Fitting a nanobody to the helices of a SPINDLY-like protein

The target, a putative UDP-N-acetylglucosamine--peptide N-acetylglucosaminyltransferase of the SPINDLY-like type from the NPAAA clade, offers a largely helical site where aromatic and aliphatic side chains lie among charged ones. A binder has to cover the greasy parts without stranding those charges away from water. All structures and binding effects described here are computed, not measured.

Target sequence: MIYLEQSYQKALQLDPTYKAAAECLAIVLTDIGTNIKLAGNTQEGIQKYFEALKIDPHYAPAYYNLGVVYSEMMQYDMALTFYEKAASERPMYAEAYCNMGVIYKNRGDLEAAITCYERYTIYLELALLLTSQVLHEVFCFD

Starting nanobody: DVQLVESGGGLVQPGGSLRLSCAASESISDDDIDAWYRQGPGEQRELVAVIISRDKIGYADSVKGRFTISRDNAKNMVYLLMSNLRPEDTAVYYCNRDVEEPWGQGTQVTVSS

Predicted starting complex, target first:
């Protein structure tokens, strides 16, 4: 991953408008950030997620991963902010709504939690419907 | 490189208010992530407030309802309005854009009776 990061960074230095390199760099930086976080270096992992968003401000998985990290740090309002941004950048981001629902439920805001879970189930069902083989198996046995 | 200079800190009584300012050397973009962090004695730097894009604002649980982050794009300024201050808000406050180094000198806020 360090080699891929360096290669995409050099491509962007040579041509800052190279969108494919920027998109790939954001993916690589986000994956590096998650590996760093899982190794126990939470603040360095967070920094990598922000580096990814500097490259691609619309990269929803980086916002989602920031939501996860701040939730793990028990910074729940901050986590909600990042999850909401992730959902705004990726339509039908079911995982973000699931995690927001958990936060609202644990706070006792059951109305907000139910709203989030309803969106989670709707988007999960839509994703399953778009997987025609899984849909055929379900309907054929029901 | 973007240079960010914090100001507006000081000594204040519990319950008081302060407005911190962050002067940026470059124009603010709607895609910038501007934030305020704080670091208390012996503590790690903590994200306090963030503006993501034009319309998403987040606060740490400990300051929500008391602190307000804002931007003035015409003046290249980021602000943190702090109200109902508590002794635990005592820290050096830093602004930062996109978590880029170098960090500024910060501005000290001291809340004491």
């Amino acid at each position: 991953m360090i080699y891929l990061e360096q290669s995409y960074q050099k491509a962007l230095q040579l041509d800052p408008t190279y969108k494919a390199a920027a998109e790939c760099l954001a993916i690589v930086l986000t994956d590096i950030g998650t590996n760093i976080k899982l190794a126990g270096n939470t603040q360095e992992g967070i920094q990598k997620y922000f580096e990814a968003l500097k490259i691609d401000p619309h990269y929803a998985p980086a916002y989602y991963n920031l939501g996860v990290v701040y939730s793990e740090m028990m910074q729940y309002d901050m986590a909600l902010t990042f999850y909401e941004k992730a959902a705004s950048e990726r339509p039908m981001y079911a995982e973000a709504y699931c995690n927001m629902g958990v936060i609202y439920k644990n706070r006792g805001d059951l109305e907000a939690a139910i709203t989030c879970y309803e969106r989670y189930t709707i988007y999960l069902e839509l994703a399953l419907l778009l997987t025609s083989q899984v849909l055929h198996e379900v309907f054929c046995f029901d | 490189d973007v240079q960010l200079v914090e100001s507006g800190g000081g000594l204040v009584q519990p319950g008081g208010s302060l407005r911190l300012s962050c002067a940026a050397s470059e124009s603010i973009s709607d895609d910038d992530i501007d934030a305020w962090y704080r670091q208390g004695p012996g503590e790690q730097r903590e994200l306090v407030a963030v503006i993501i894009s034009r319309d998403k604002i987040g606060y740490a649980d400990s300051v929500k309802g008391r602190f307000t982050i804002s931007r003035d794009n015409a003046k290249n300024m980021v602000y943190l309005l702090m109200s109902n201050l508590r002794p635990e808000d005592t820290a050096v406050y830093y602004c930062n854009r996109d978590v880029e180094e170098p960090w500024g000198q910060g501005t000290q806020v001291t809340v004491s009776s």

Numbering runs sequentially along each chain, not by an antibody scheme.

Problem: What do I52D, Y59I and D98L do together? The nanobody's Ile52 rests against target Tyr63, Phe82 and Lys85, while its Tyr59 and Asp98 only graze the surface.

Solution: The design is predicted to diminish binding, and no reliable pose emerges. A carboxylate among aromatic rings may be costly, but the three effects cannot be separated.

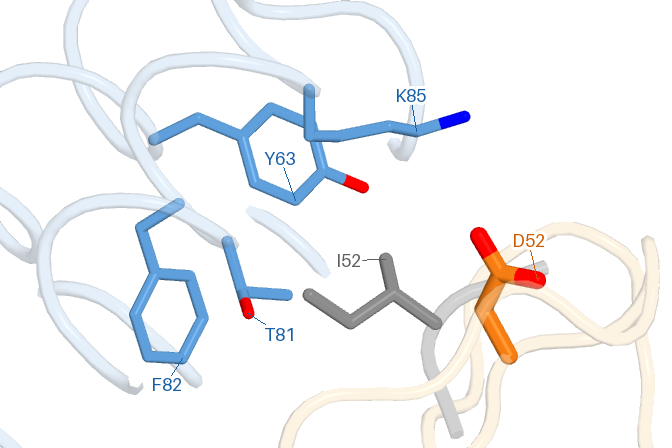
I52D overlaid on the earlier pose near target Tyr63, Phe82 and Lys85, with the old side chain gray, the new one orange and target residues blue. Only one of the repeated predictions is pictured each time, with dashes for its possible hydrogen bonds; only those that persist from model to model count as bonds in the text.

Problem: What about G58L in CDR2, where glycine just brushes target Met78 and Thr81?

Solution: This replacement is predicted to boost binding greatly and is carried forward. Leu58 meets target Tyr63, Thr81, Phe82 and Lys85, probably burying surface that glycine cannot cover. The pose shifts, leaving the nanobody's Ile52 against target Phe50, Leu53 and Tyr63.

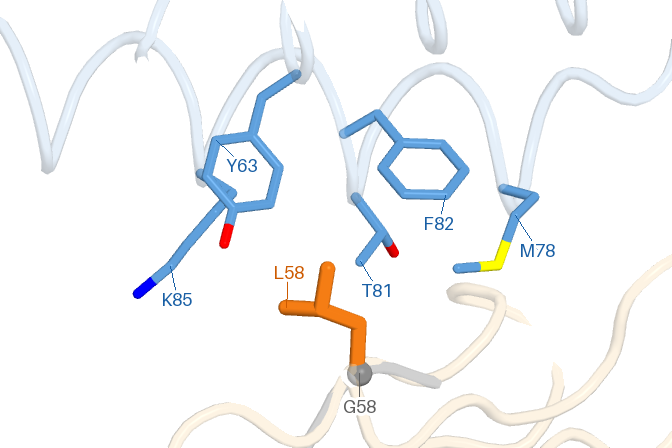
G58L, with the two binders overlaid, near target Tyr63, Thr81, Phe82 and Lys85.

Problem: With Ile52 in that position, how does its isomer fare in I52L?

Solution: Predicted binding falls. Leucine keeps target Phe50 and Tyr63 but loses Leu53, suggesting that branching matters as well as greasiness.

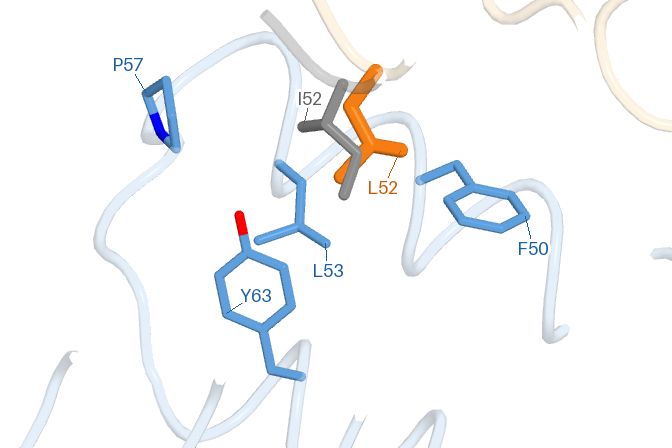
I52L beside target Phe50, Leu53 and Tyr63.

Problem: And I52L combined with S29T and V99G? Ser29 has no lasting partner, while Val99 in CDR3 lies against target Ile46, Gln47 and Phe50.

Solution: The combination is predicted to be strongly deleterious. Leu52 retains only target Tyr63, and Gly99 trades its packing for a backbone hydrogen bond to target Gln43. Uncovering Phe50 from both positions is a plausible cause.

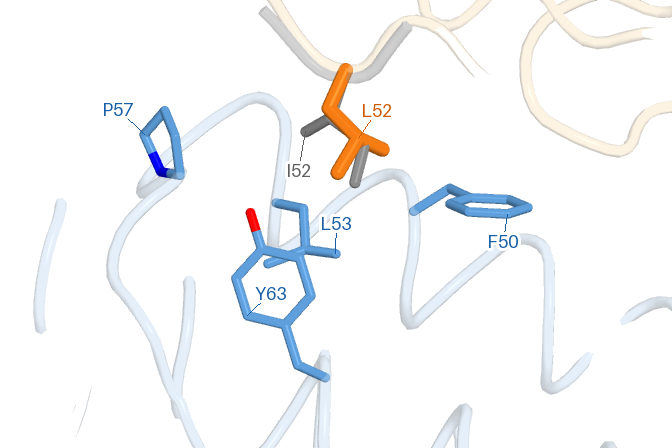
I52L near target Phe50, Leu53, Pro57 and Tyr63.

Problem: What follows from S53T, K56Y and I57K? Ser53 skims target Pro57, and Ile57 has no steady contact. Lys56 touches target Pro57 and Lys85, a like charge, and forms a salt bridge with Glu89.

Solution: The set is predicted to be beneficial, and all three join Leu58 in the best design so far. Thr53 and Tyr56 settle on target Pro57, Tyr56 also touches and hydrogen-bonds to His58, and Lys57 finds no partner. Better coverage of this loop or relief of charge repulsion could be responsible.

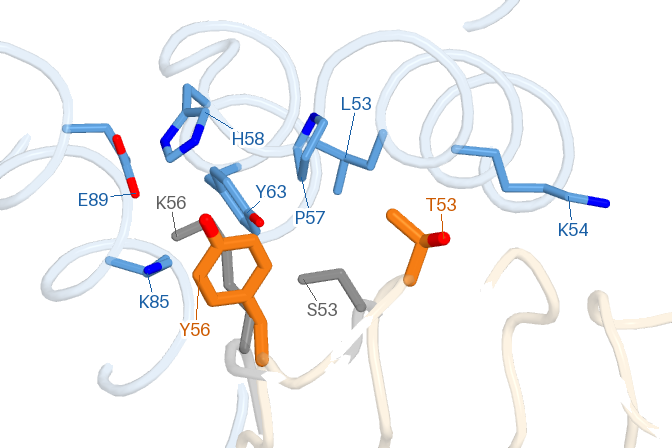
K56Y and S53T around target Pro57, His58, Lys85 and Glu89.

Problem: How do V50Y, Y56F and D98G fare? Val50 touches target Phe50, Tyr56 holds Pro57 and His58, and Asp98 forms a salt bridge with target Lys54.

Solution: Predicted binding drops sharply, with no dependable pose. Crowding at position 50 and the removal of two polar groups are possible reasons.

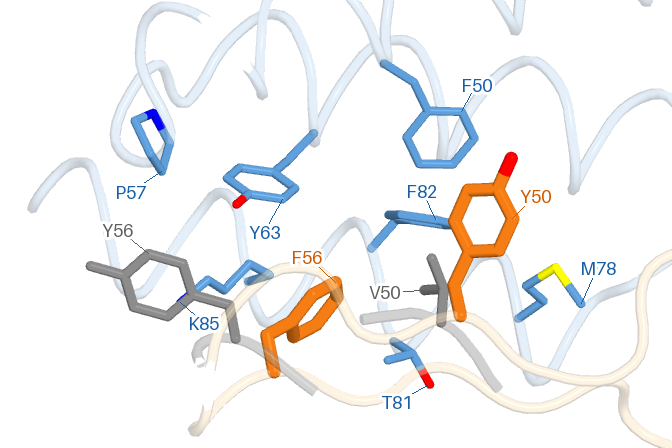
Y56F and V50Y near target Phe50, Pro57 and Tyr63.

Problem: What happens with the reversal L58G, now that Leu58 sits among target Tyr63, Thr81, Phe82 and Lys85?

Solution: It is predicted to be deleterious. The nanobody adopts a different pose, with glycine merely skirting target Asp77, Met78 and Thr81. This supports reading leucine as an anchor.

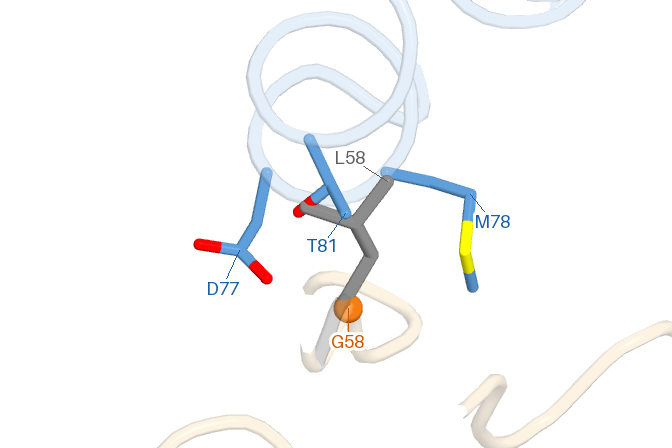
L58G, with the two binders overlaid, near target Asp77, Met78 and Thr81.

Problem: What about V50F, R54H and L58F? Val50 meets target Phe50, Arg54 grazes Pro57, and Leu58 occupies its niche by Tyr63 and Phe82.

Solution: A large loss of binding is predicted, and the model cannot place the nanobody with confidence. Two added phenyl rings may overfill the interface, though neither is tested alone.

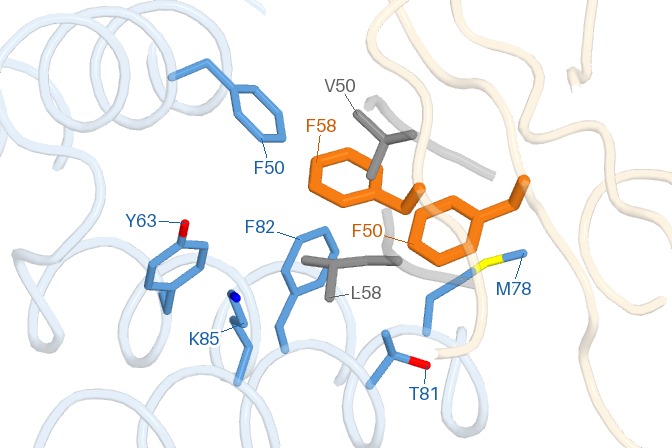
L58F and V50F among target Phe50, Tyr63 and Phe82.

Problem: What does D98A do by itself, given the salt bridge from Asp98 to target Lys54?

Solution: The replacement is predicted to diminish binding. Alanine makes no steady contact, and neighboring Val99 loses its backbone hydrogen bond to target Gln47. The charge pair probably helps position CDR3.

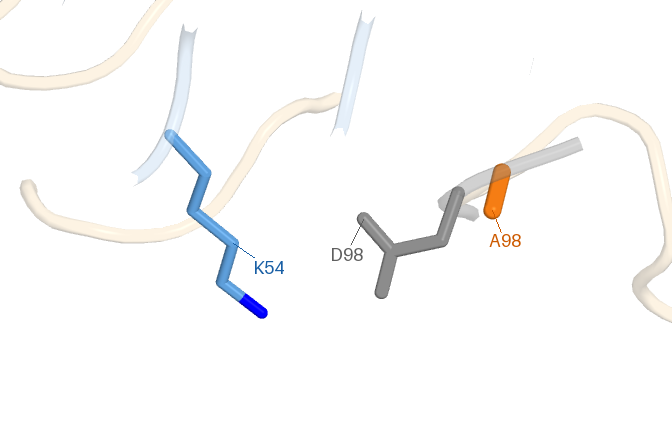
D98A beside target Lys54.

Problem: How do I52M, T53S and Y59R work out? Ile52 covers target Phe50 and Leu53, Thr53 rests on Pro57, and the backbone of Tyr59 hydrogen-bonds to target Thr81.

Solution: Together they are predicted to be highly deleterious. Arg59 keeps the backbone bond, but Met52 swaps target Phe50 for Tyr63, and Ser53 hardly reaches Pro57. The nanobody's Val50 also leaves Phe50, so thinner cover on that ring may contribute.

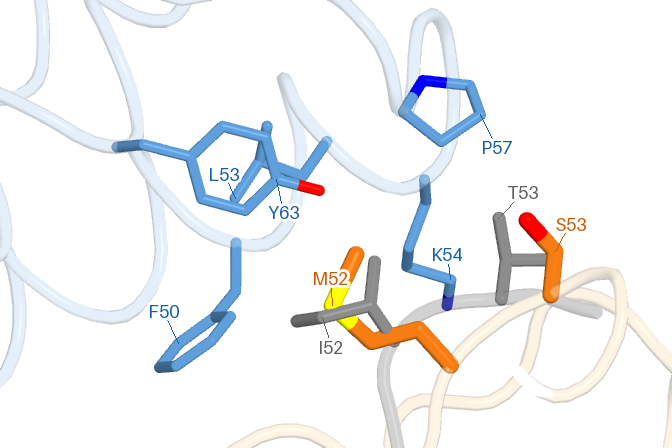
I52M and T53S near target Phe50, Leu53, Pro57 and Tyr63.

Problem: What is the effect of Y56S, where tyrosine lies on target Pro57 and His58 and hydrogen-bonds to the latter?

Solution: It is predicted to be neutral, and tyrosine stays. Serine gives up those contacts and only brushes target Tyr63 and Lys85, while the nanobody's Ile52 regains Tyr63. The ring appears dispensable, so its contacts alone are unlikely to explain the earlier gain.

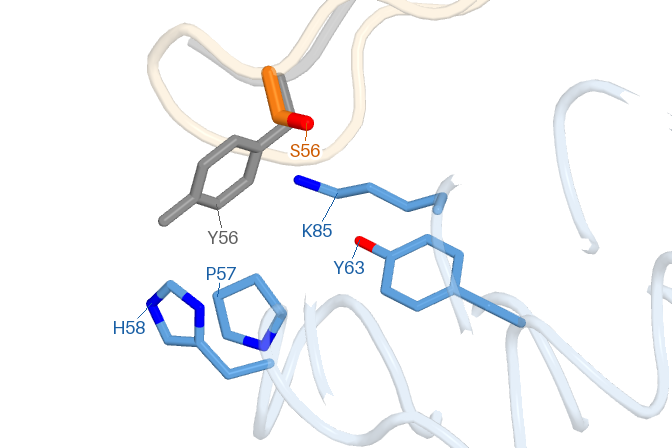
Y56S near target Pro57, His58, Tyr63 and Lys85.

Problem: What of I33V, L58V and Y59H? Ile33 in CDR1 touches target Phe50 and Lys54, Leu58 spans Tyr63, Thr81, Phe82 and Lys85, and Tyr59 bonds to Thr81 through its backbone.

Solution: The design is predicted to diminish binding markedly. Val33 and His59 preserve their contacts, whereas Val58 loses target Tyr63 and Lys85. Valine's shorter reach at 58 is the leading suspect, though it is not isolated.

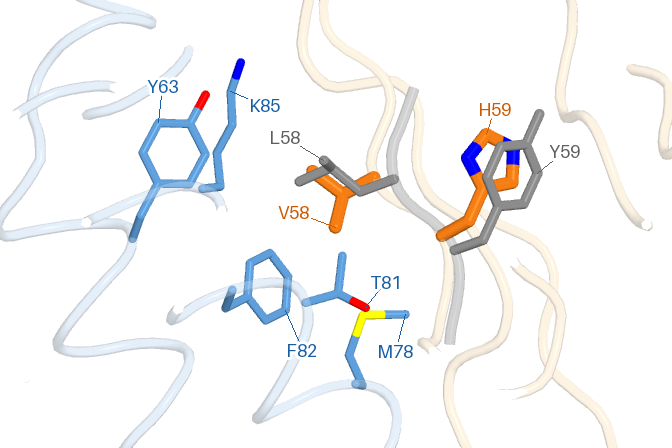
L58V and Y59H near target Tyr63, Thr81, Phe82 and Lys85.

Problem: How does I33T change things, with Ile33 lying against target Phe50 and Lys54?

Solution: Predicted binding is essentially unchanged, and isoleucine is retained. Threonine lets go of Lys54 but keeps Phe50, and the backbone of the nanobody's Asp98 gains a hydrogen bond to target Gln47. A compact, beta-branched side chain seems sufficient.

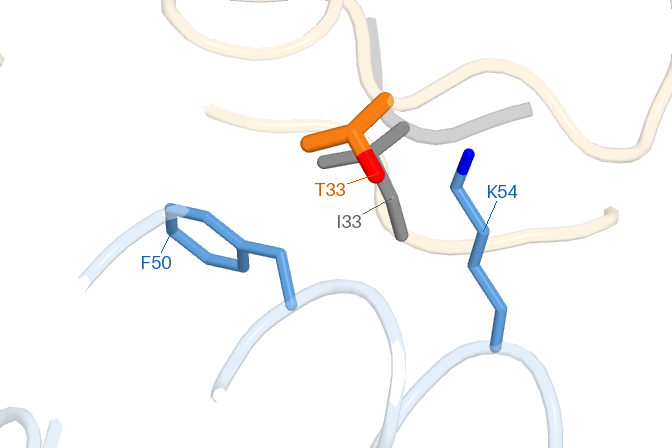
I33T beside target Phe50 and Lys54.

Problem: What do I33M, L58Q and Y59M bring? They replace the isoleucine on target Phe50 and Lys54, the leucine by Tyr63 and Phe82, and the tyrosine whose backbone binds Thr81.

Solution: The prediction is strongly deleterious, and no trustworthy pose results. A polar amide may suit the aromatic niche at 58 poorly, but either methionine could share the blame.

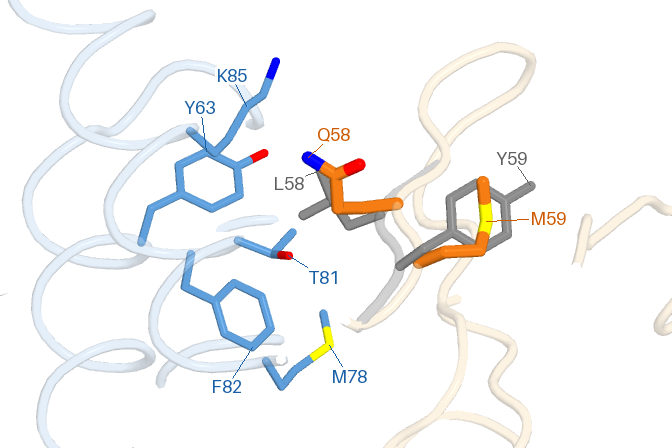
L58Q and Y59M overlaid on the earlier pose near target Tyr63, Thr81 and Phe82.

Problem: What about I33K, again replacing the isoleucine that touches target Phe50 and Lys54?

Solution: A steep fall in binding is predicted. Lysine still reaches Phe50 but not Lys54, and the nanobody's Val99 slips off Phe50. Since threonine loses the Lys54 contact without a predicted penalty, placing a long, positive side chain near that lysine is the likelier cause.

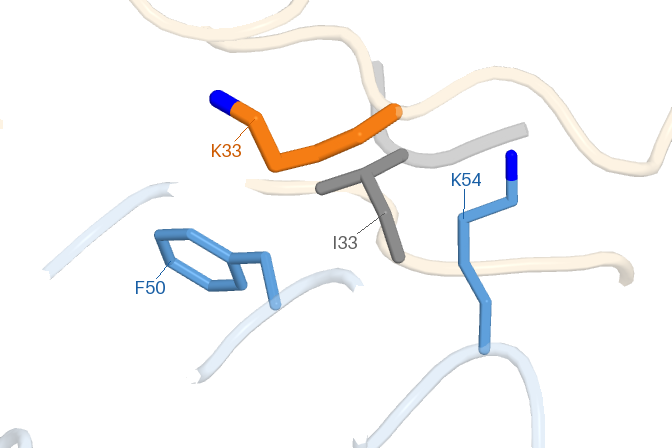
I33K beside target Phe50 and Lys54.

Problem: How do I33A, V99A and E100Y fare? Ile33 meets target Phe50 and Lys54, Val99 lies on Gln47 and Phe50, and Glu100 grazes Gln47.

Solution: This design is predicted to be deleterious. Both alanines still touch target Phe50, but Ala33 loses Lys54, Ala99 holds Gln47 only by its backbone hydrogen bond, and Tyr100 remains peripheral. Smaller side chains probably bury less surface, despite contacts gained elsewhere.

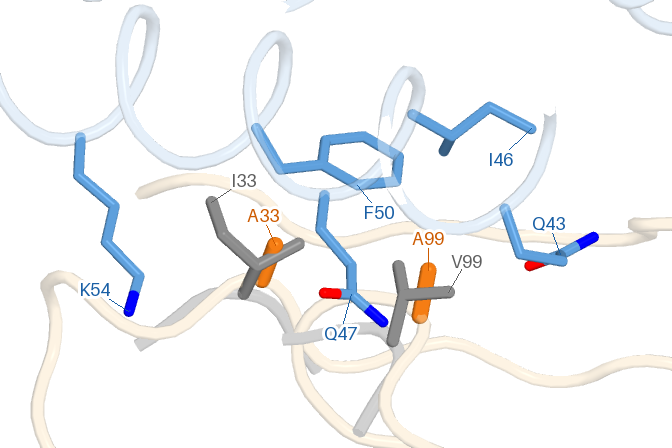
V99A and I33A near target Gln47, Phe50 and Lys54.

Problem: What does I33P do where isoleucine contacts target Phe50 and Lys54?

Solution: Proline is predicted to diminish binding. It has no lasting partner, and the nanobody's Asp98 and Val99 lose their links to target Lys54, Gln47 and Phe50. Its constrained backbone may disturb how CDR1 and CDR3 sit together.

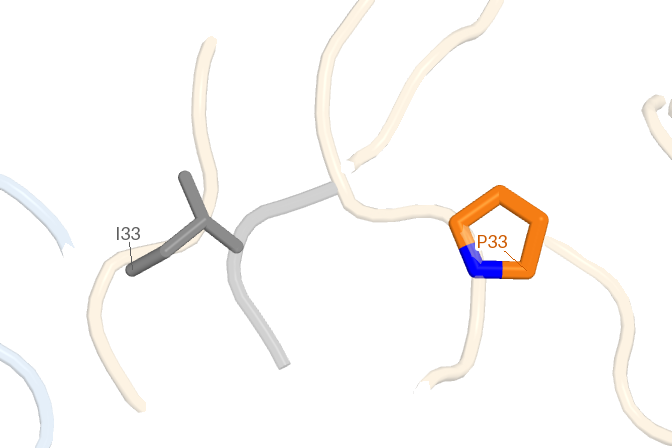
I33P, with the two binders overlaid and no target residue drawn.

The best design overall carries S53T, K56Y, I57K and G58L. It is predicted to bind far better than the starting nanobody, with moderate confidence in the modelled interface.

Final nanobody: DVQLVESGGGLVQPGGSLRLSCAASESISDDDIDAWYRQGPGEQRELVAVIITRDYKLYADSVKGRFTISRDNAKNMVYLLMSNLRPEDTAVYYCNRDVEEPWGQGTQVTVSS

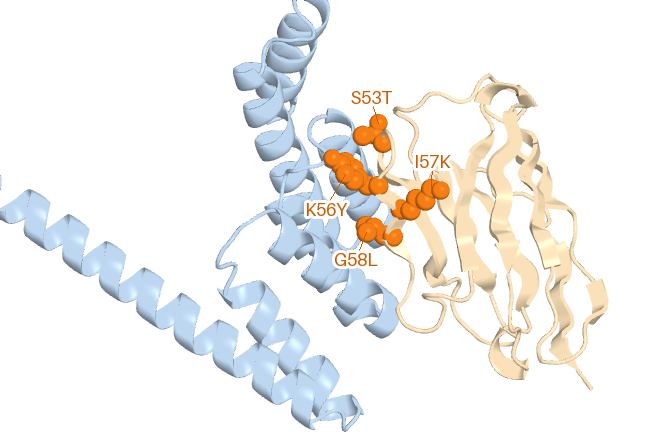
The final complex, with the target pale blue, the binder pale orange and side chains that differ from the start as orange spheres.

The predictions favor, above all, leucine at nanobody position 58, filling the niche formed by target Tyr63, Thr81, Phe82 and Lys85. Around target Phe50 they favor compact, branched side chains: isoleucine at 52, isoleucine or threonine at 33 and, on evidence from combined replacements only, valine at 50 and 99. They also favor aspartate at 98 opposite target Lys54. Near target Pro57, Thr53 belongs to the favored set, and position 56 accepts tyrosine or serine. The nanobody's framework contributes contacts that were never varied, including Leu47 against target Tyr70, Met78 and Phe82, and salt bridges from Asp61 and Lys64 to target Arg107 and Glu84, respectively.

The predictions disfavor lysine or proline at 33, leucine at 52, glycine at 58 and alanine at 98. Aromatic rings at 50, and valine, glutamine or phenylalanine at 58, also look risky, although they appear only alongside other replacements.